# A minibinder on the helical face of a VapC toxin

The surface this minibinder covers is mostly helical, with a patch of hydrophobic side chains among arginines, lysines and a few acidic residues. It belongs to a VapC family toxin from a type II toxin-antitoxin system of a Candidatus Bathyarchaeota archaeon.

The target's sequence: MDAMRLVDADILSYALFRKHDAHPYCWPLLQNAIHGRISVAIATVSMLEAYHALVEDYMVERDEAFRKLDALARSRRIKFLPMTIDIARKAIEVAKIHEVRSFDANLVASAETNGISVIMSNDKHVARLCRERGLILENPIPEEVTKKMRL

The 71-residue starting binder: MTLYEALLNFEEDDYDTLFELIDADPEAFRVIKEAAPSLSPEKRRIAASFLYLAAGAYDGDDPEVRAFLRQ

The predicted pose of the binder on its target:
């Protein structure tokens, strides 16, 4: 079995928004996870962030965004990581040490607390944090697609 | 097992298998619509949610799909 991957909210939002240029590269992660082909974890806070992105950034109808995330949450093959006071305390320390925003720190703290060494994200700040914390960053999105997204 | 049979019989432990069947069937919407009169309200809502999630099986933006799922 491949190593478990913690999937960041940006990747989730791309996977759940069919019209996004990154969707063809991100959706297979969730699809394969539900099919039991790969091991994926998702922090529960990242589910909330993905809801916000779908509705507020991509203008997906609230009922559609809710139903997609609710269906995803019903999977027993995806490991959902709860927010705990111990993770919050670690995230605050990470945010202080590395001068990163709290949600990036929470992602890394969640990974470390749960013994996960691989994070999937397209965020350069998460990539830097992974390098500084000794975690592996994987970006499923080809560089040519990420350049188009920045435009 | 057919998608129709799965829709009639699934339990909480079967959610991933139900999703697999919906995701794999290009006619999943039609099958769900056919089964809907025989499903409890809760089962219809769950099947609808998996239909929304299954981006690879059909177009979730289809107006007919959206109209059906809002019922």
């Amino acid at each position: 079995m491949d190593a478990m991957r913690l999937v960041d909210a940006d990747i989730l939002s791309y996977a759940l928004f069919r019209k996004h240029d990154a969707h063809p590269y991100c959706w297979p992660l969730l699809q394969n996870a539900i099919h039991g082909r790969i091991s994926v974890a998702i922090a529960t806070v990242s589910m909330l962030e993905a809801y916000h992105a779908l509705v507020e950034d991509y203008m997906v109808e609230r009922d559609e965004a809710f139903r997609k995330l609710d269906a995803l949450a019903r999977s027993r093959r995806i490991k959902f990581l709860p927010m705990t006071i111990d993770i919050a305390r670690k995230a605050i320390e990470v945010a202080k040490i590395h001068e990163v925003r709290s949600f990036d720190a929470n992602l890394v703290a969640s990974a470390e607390t749960n013994g996960i060494s691989v994070i999937m994200s397209n965020d350069k700040h998460v990539a830097r944090l992974c390098r500084e914390r000794g975690l592996i960053l994987e970006n499923p999105i080809p560089e040519e697609v990420t350049k188009k997204m920045r435009l | 097992m057919t998608l129709y049979e799965a829709l009639l019989n699934f339990e909480e432990d079967d959610y991933d298998t139900l999703f697999e069947l919906i995701d794999a069937d290009p006619e999943a919407f039609r099958v769900i619509k056919e089964a809907a009169p025989s499903l409890s309200p809760e089962k219809r809502r769950i099947a609808a949610s998996f239909l929304y999630l299954a981006a690879g099986a059909y177009d979730g933006d289809d107006p007919e799909v959206r109209a059906f799922l809002r019922q």

The structures and binding outcomes here are all predictions, with no affinity measurements behind them. Each variant is built on the current lead, the best design so far, and compared with it. Mutations are always in the binder, which meets the target mainly through helices 2 and 4.

## Helices 2 and 4

What does Y52F do in helix 4? Predicted affinity is essentially unchanged, and the starting design remains the lead. Phenylalanine rests against the target's Glu64 and Arg67 just as tyrosine does, so the hydroxyl appears dispensable. A few contacts form elsewhere, including a hydrogen bond from the binder's Ser49 to the target's Arg67, without a clear benefit.

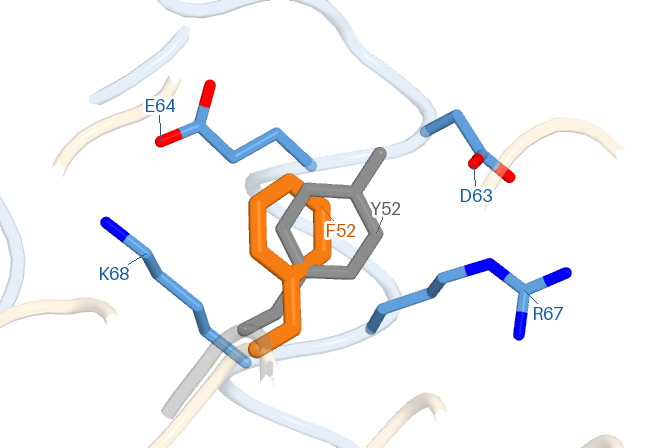
Y52F beside the target's Glu64 and Arg67, with the old side chain in gray, the new one in orange and target residues in blue. Only one of the repeated predictions is pictured each time, with dashes for its possible hydrogen bonds; the text counts only contacts that most of the models share.

How does D16W/L53K fare, with a mutation in each helix? Predicted affinity falls sharply, and the model cannot place the binder reliably. In the lead, Asp16 nestles against the target's Ile34, Ser75 and Arg77, hydrogen bonding to Ser75 and the backbone of Arg76. The binder's Leu53 lies on the target's Trp27 and Ala71. Tryptophan may crowd the first site and lysine may bury a charge at the second, and either could explain the loss.

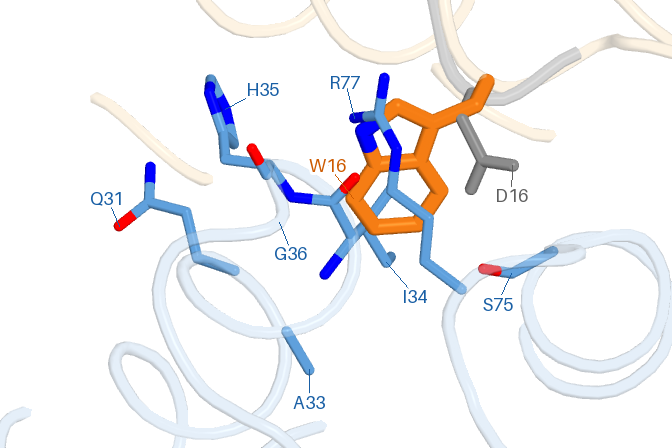
D16W near the target's Ile34, Ser75 and Arg77, with the variant laid onto the earlier design's pose.

What about F19W, a larger ring in helix 2? It is a poorer predicted binder. Tryptophan still touches the target's Trp27 and Ile34, as phenylalanine does. However, the binder's Asp16 trades contact with Ile34 for contact with Arg76, and its Glu12 loses a salt bridge to that arginine. The extra bulk may nudge the helix out of position.

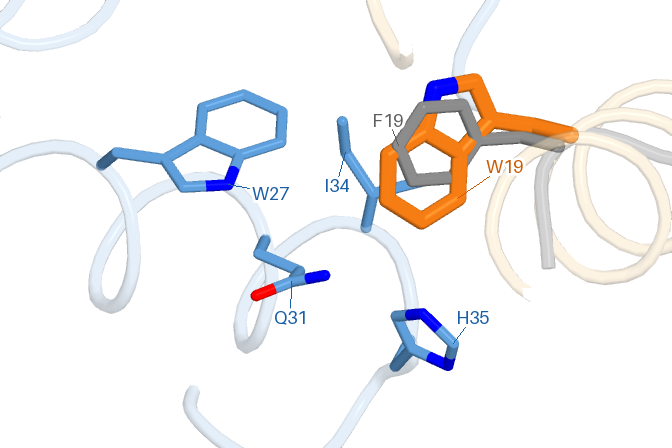
F19W with the target's Trp27, Gln31, Ile34 and His35.

What happens with D16R/F19I, both in helix 2? The variant is far less likely to bind, by the model, and has no dependable bound structure. Arginine puts a positive charge where aspartate sits beside the target's Arg76 and Arg77. Isoleucine removes the ring that covers the target's Trp27 and Ile34. Repulsion and lost packing could both contribute.

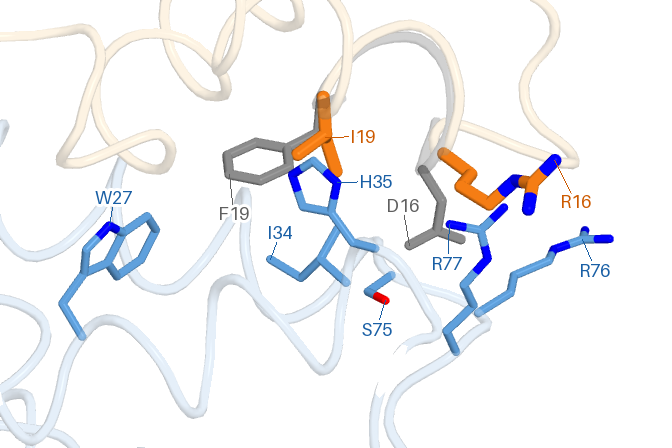
D16R/F19I among the target's Trp27, Ile34, Arg76 and Arg77, with the variant overlaid on the earlier design's pose.

How does D16Y/A48R compare? Predicted affinity decreases steeply, and the binder's placement becomes uncertain. Tyrosine is probably ill suited to the close hydrogen bonding that aspartate makes around the target's Ser75. Ala48 in helix 4 only grazes the target's Arg67, but an arginine there could bring like charges together.

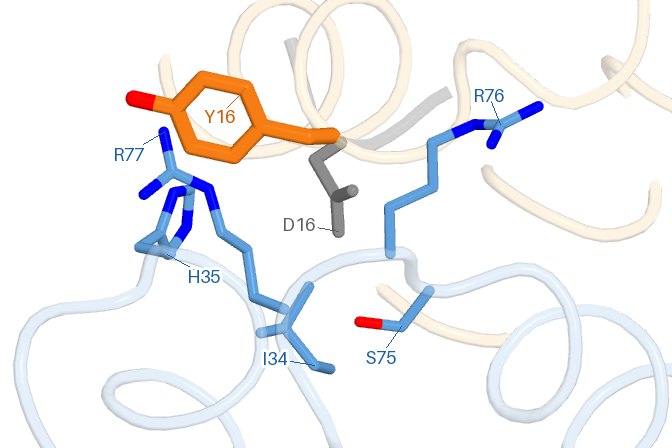
D16Y near the target's Ile34, Ser75, Arg76 and Arg77.

## The rim around the target's Arg74 and Lys19

What comes of Y15W/D61H, in helix 2 and a loop? Predicted affinity falls. The binder's Tyr15 lies along the target's Arg74 and hydrogen bonds to it, whereas tryptophan hardly reaches it. Histidine gives up Asp61's salt bridge to the target's Lys19, though it also removes a negative charge near the target's Glu64. The binder's Glu12 loses its bridge to Arg76 too, so the cost may be spread over several sites.

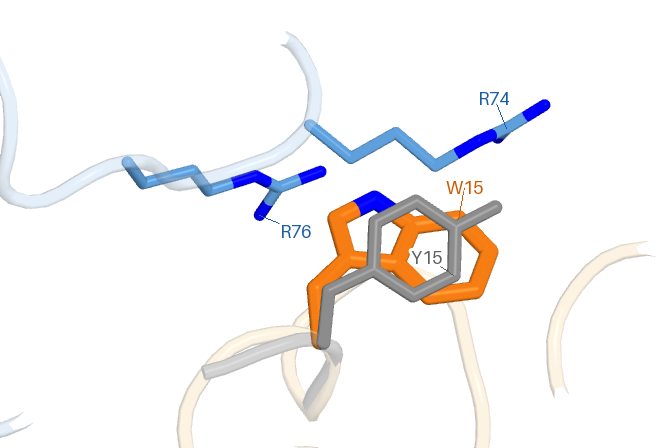
Y15W beside the target's Arg74 and Arg76.

And Y15F/D16K, at neighboring positions? This is a much poorer predicted binder, for which the model settles on no clear arrangement. Phenylalanine lacks the hydroxyl that tyrosine can offer the target's Arg74. Lysine replaces a hydrogen bond acceptor with a positive group beside the target's Arg76 and Arg77, which is plausibly the larger problem, though the pair does not separate them.

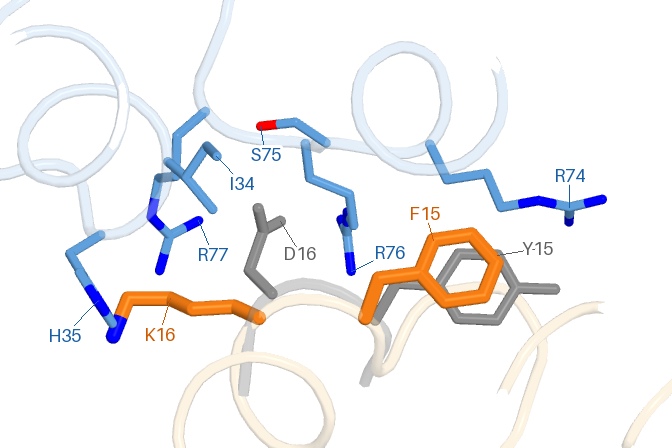
Y15F/D16K with the target's Arg74, Ser75, Arg76 and Arg77.

What is the effect of I46T/G56R, in helix 4 and the loop after it? Predicted affinity decreases. Threonine swaps isoleucine's packing against the target's Arg74 for a hydrogen bond, while position 56 makes no lasting contact as either glycine or arginine. Elsewhere, the binder's Tyr58 backbone lets go of the target's Arg18, Glu12 of Arg76, and Asp16 of Ile34. Lost packing or a reshaped loop may outweigh the new bond.

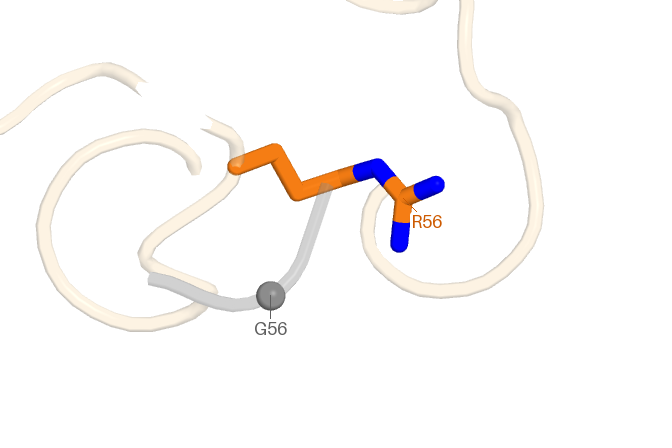
G56R, with the old binder laid onto the new pose and no target residue close enough to draw.

## Helix 4 and its neighbors

What does R45E/S49N bring, one helical turn apart? Predicted affinity rises, and this variant becomes the current lead. The binder's Arg45 only skims the target's Arg67, while glutamate forms a salt bridge with it. Asparagine keeps serine's packing against Arg67 and adds hydrogen bonds to both it and the target's Asp70. An amide suits these oppositely charged neighbors because it can donate and accept. The binder's Phe19 also gains the target's His35, although the Tyr58 backbone bond to Arg18 goes. Both mutations look useful, but neither is tested alone.

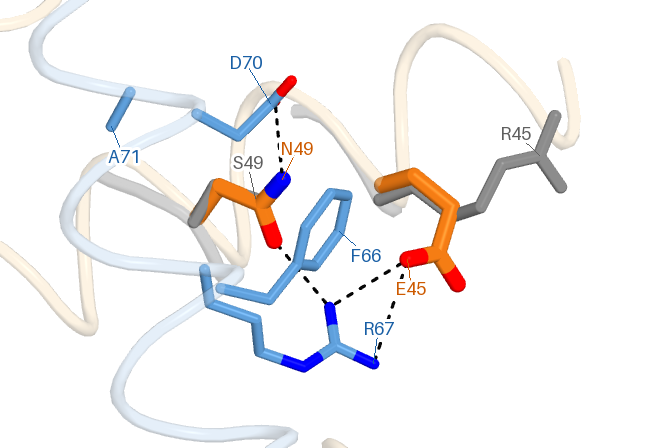
R45E/S49N facing the target's Arg67, Asp70 and Ala71.

How does L53N fare on this new lead? Predicted affinity falls a long way, and no reliable complex emerges. The binder's leucine sits against the target's Trp27 and Ala71, and asparagine is similar in size but polar. With only one mutation involved, this is good evidence that the site favors a hydrophobic side chain, consistent with the earlier variant carrying L53K.

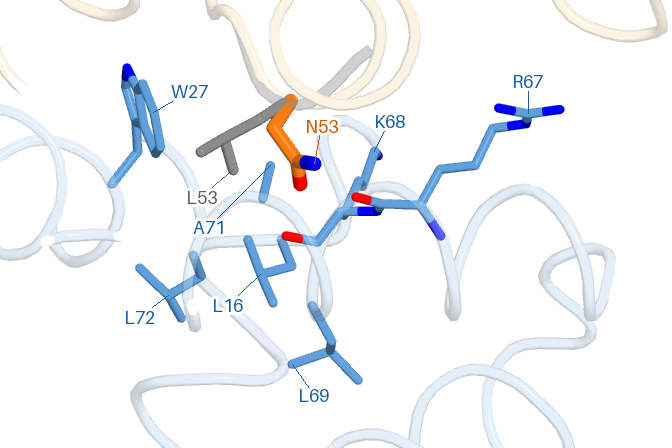
L53N near the target's Trp27, Ala71 and Leu72, with the variant placed on the earlier design's pose.

What about the same substitution a turn away, F50N? The variant is less likely to bind, by the model. Phenylalanine spans the target's Ala71 and Arg74, but asparagine only brushes Ala71. The binder's Tyr15 also loses its hydrogen bond to Arg74, and its Asp16 leaves Ile34. The ring seems both to cover the target and to support the neighboring helix's contacts.

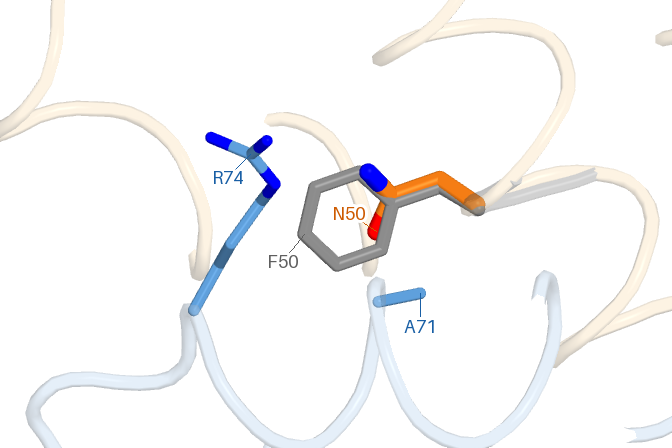
F50N beside the target's Ala71 and Arg74.

Where does D16L/Y52K land? It is a far poorer predicted binder, with an unresolved position on the target. Leucine is close to aspartate in size but cannot reproduce its hydrogen bonds to the target's Ser75 and Arg76. Lysine replaces a ring that, in this lead, lies against the target's Glu64, Arg67 and Lys68, and two of those carry its own charge.

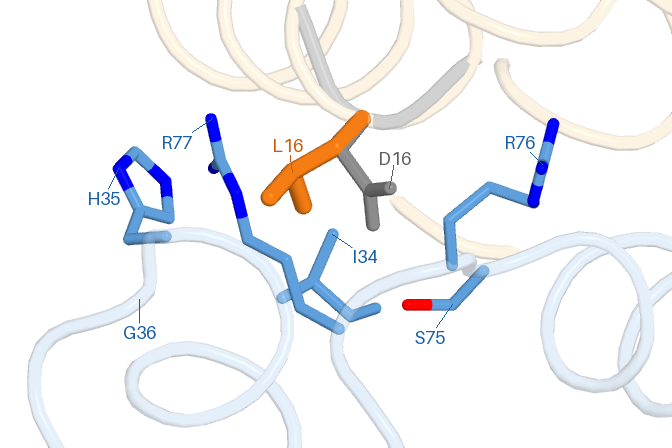
D16L near the target's Ile34, Ser75 and Arg77, with the variant superimposed on the earlier design's pose.

What happens with I46Y/A57D? Predicted affinity decreases greatly. Tyrosine touches the target's Arg74 as isoleucine does, and aspartate in the loop loses alanine's faint contact with the target's Arg18. The binder's Tyr15 no longer hydrogen bonds to Arg74, and its Asp16 comes away from Ile34. Crowding around Arg74 is possible, but these modest changes do not fully explain so large a drop.

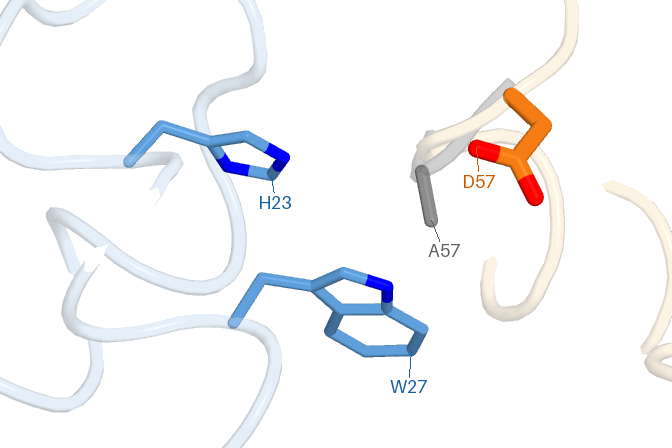
A57D with the target's His23 and Trp27.

## The periphery and helix 5

What does E12P/A55G do, in helix 2 and the loop after helix 4? Predicted affinity increases, and both mutations join the lead. By this stage the binder's Glu12 has only a glancing contact with the target's Arg76, and so does proline. Glycine loses alanine's slight touch on the target's Arg18, and the binder's Arg66 gives up salt bridges to the target's Glu61 and Glu64. The contacts do not explain the gain. Proline might steady the start of its helix, or glycine might let the loop relax.

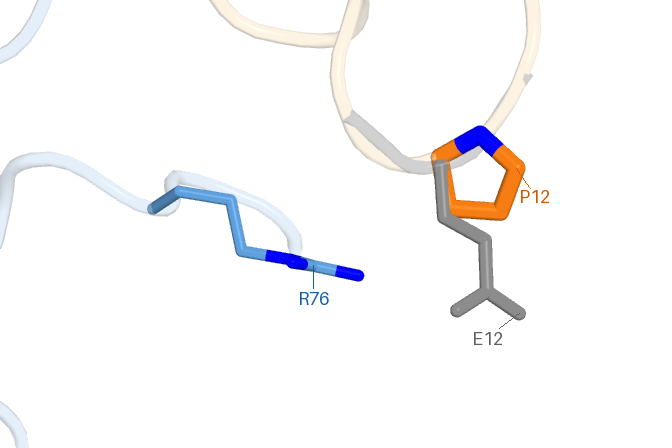
E12P beside the target's Arg76.

How about L69A in helix 5? This is a better predicted binder and takes over as the current lead. Leucine makes only marginal contact with the target's Arg67. Alanine sits against that arginine and hydrogen bonds to it through its backbone, which suggests that the smaller side chain allows a closer approach.

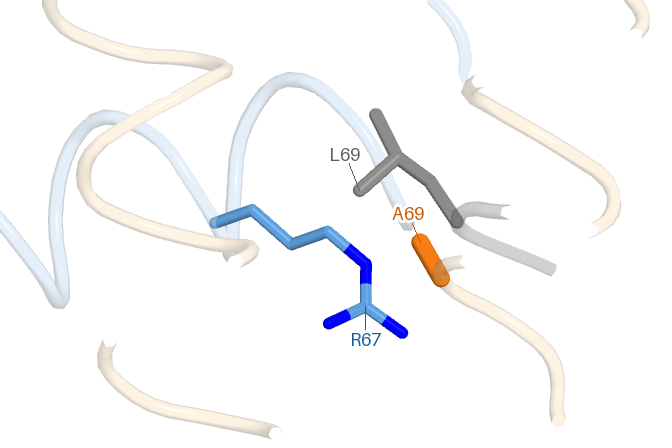
L69A next to the target's Arg67.

## The center of the interface

What follows from N49D/A54G in helix 4? The variant is much less likely to bind, by the model, which finds no convincing way to dock it. Aspartate could still pair with the target's Arg67, but it lacks asparagine's ability to donate a hydrogen bond to the target's Asp70 and may repel it instead. The binder's Ala54 scarcely meets the target's Trp27, though glycine there could loosen the helix.

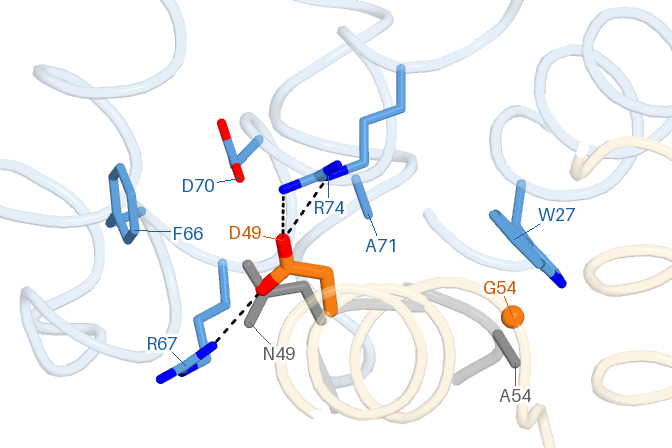
N49D/A54G with the target's Trp27, Arg67 and Asp70.

How does F19I/E20Q fare in helix 2? Predicted affinity falls steeply. Phenylalanine reaches the target's Trp27, Ile34 and His35, while isoleucine keeps only Ile34. Glutamine stays against His35 but loses glutamate's salt bridge to the target's Arg77. The binder's Asp16 now pairs with Arg77, at the expense of Ile34 and its Ser75 hydrogen bond, and the binder's Asp13 trades its Arg76 salt bridge for a backbone bond. The helix appears to resettle in a less favorable position.

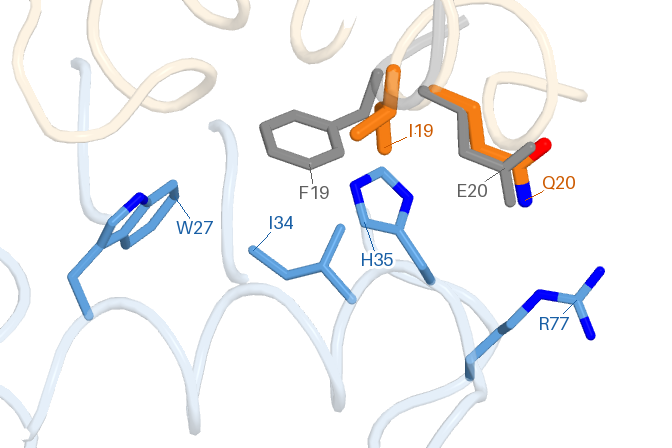
F19I/E20Q against the target's Trp27, Ile34, His35 and Arg77.

What is the result of D13N/L53R? Predicted affinity decreases sharply, leaving the bound structure in doubt. Asparagine removes the charge behind Asp13's salt bridge to the target's Arg76. Arginine puts a charge where leucine contacts the target's Trp27, Ala71 and Leu72. The result with L53N suggests that losing leucine could be enough, so the cost of D13N is unknown.

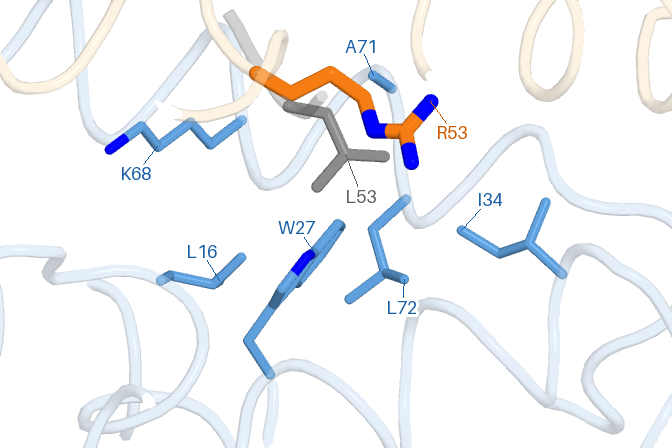
L53R near the target's Trp27, Ala71 and Leu72, with the variant laid over the earlier design's pose.

## The whole interface

The best design carries E12P/R45E/S49N/A55G/L69A. It is a far better predicted binder than the starting design, and the model is confident about its interface.

Its sequence: MTLYEALLNFEPDDYDTLFELIDADPEAFRVIKEAAPSLSPEKREIAANFLYLAGGAYDGDDPEVRAFARQ

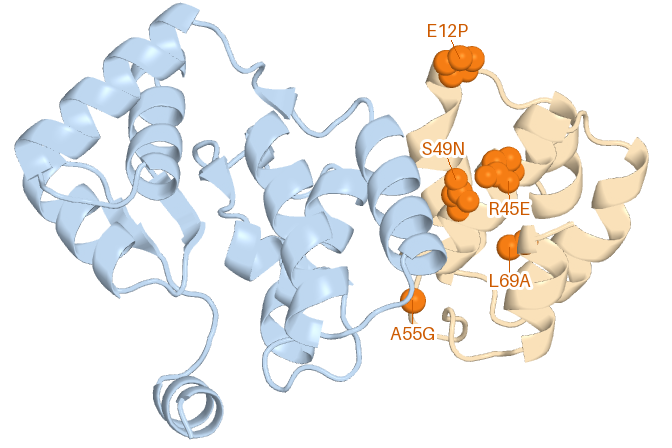
The final complex, with the target in pale blue, the binder in pale orange and the side chains that differ from the start as orange spheres.

The predictions favor a hydrophobic center made of the binder's Phe19, Phe50 and Leu53, covering the target's Trp27, Ile34, Ala71 and Leu72. Single mutations support all three: asparagine lowers predicted affinity at 50 and especially at 53, and tryptophan lowers it at 19. At binder position 52, either tyrosine or phenylalanine serves.

Around that center, the predictions favor acidic and polar groups matched to the target's basic rim. The binder's Asp13 and Glu20 pair with the target's Arg76 and Arg77, its Asp23 hydrogen bonds to Gln31 and His35, and its Tyr15 and Ile46 lie against Arg74. Asp16 looks especially worth keeping for its hydrogen bonds around the target's Ser75. Every variant replacing it is a far poorer predicted binder, although each carries a second mutation.

The target's Arg67 is best served by the binder's Glu45 and Asn49 together, with a small residue at 69. In the final loop, the backbones of the binder's Gly55 and Gly56 and the side chain of Asp59 engage the target's Arg18, while Asp61 pairs with Lys19. The changes to avoid, by the model, are polar residues in the hydrophobic center, extra bulk at its snug positions, and new positive charges facing the target's arginines.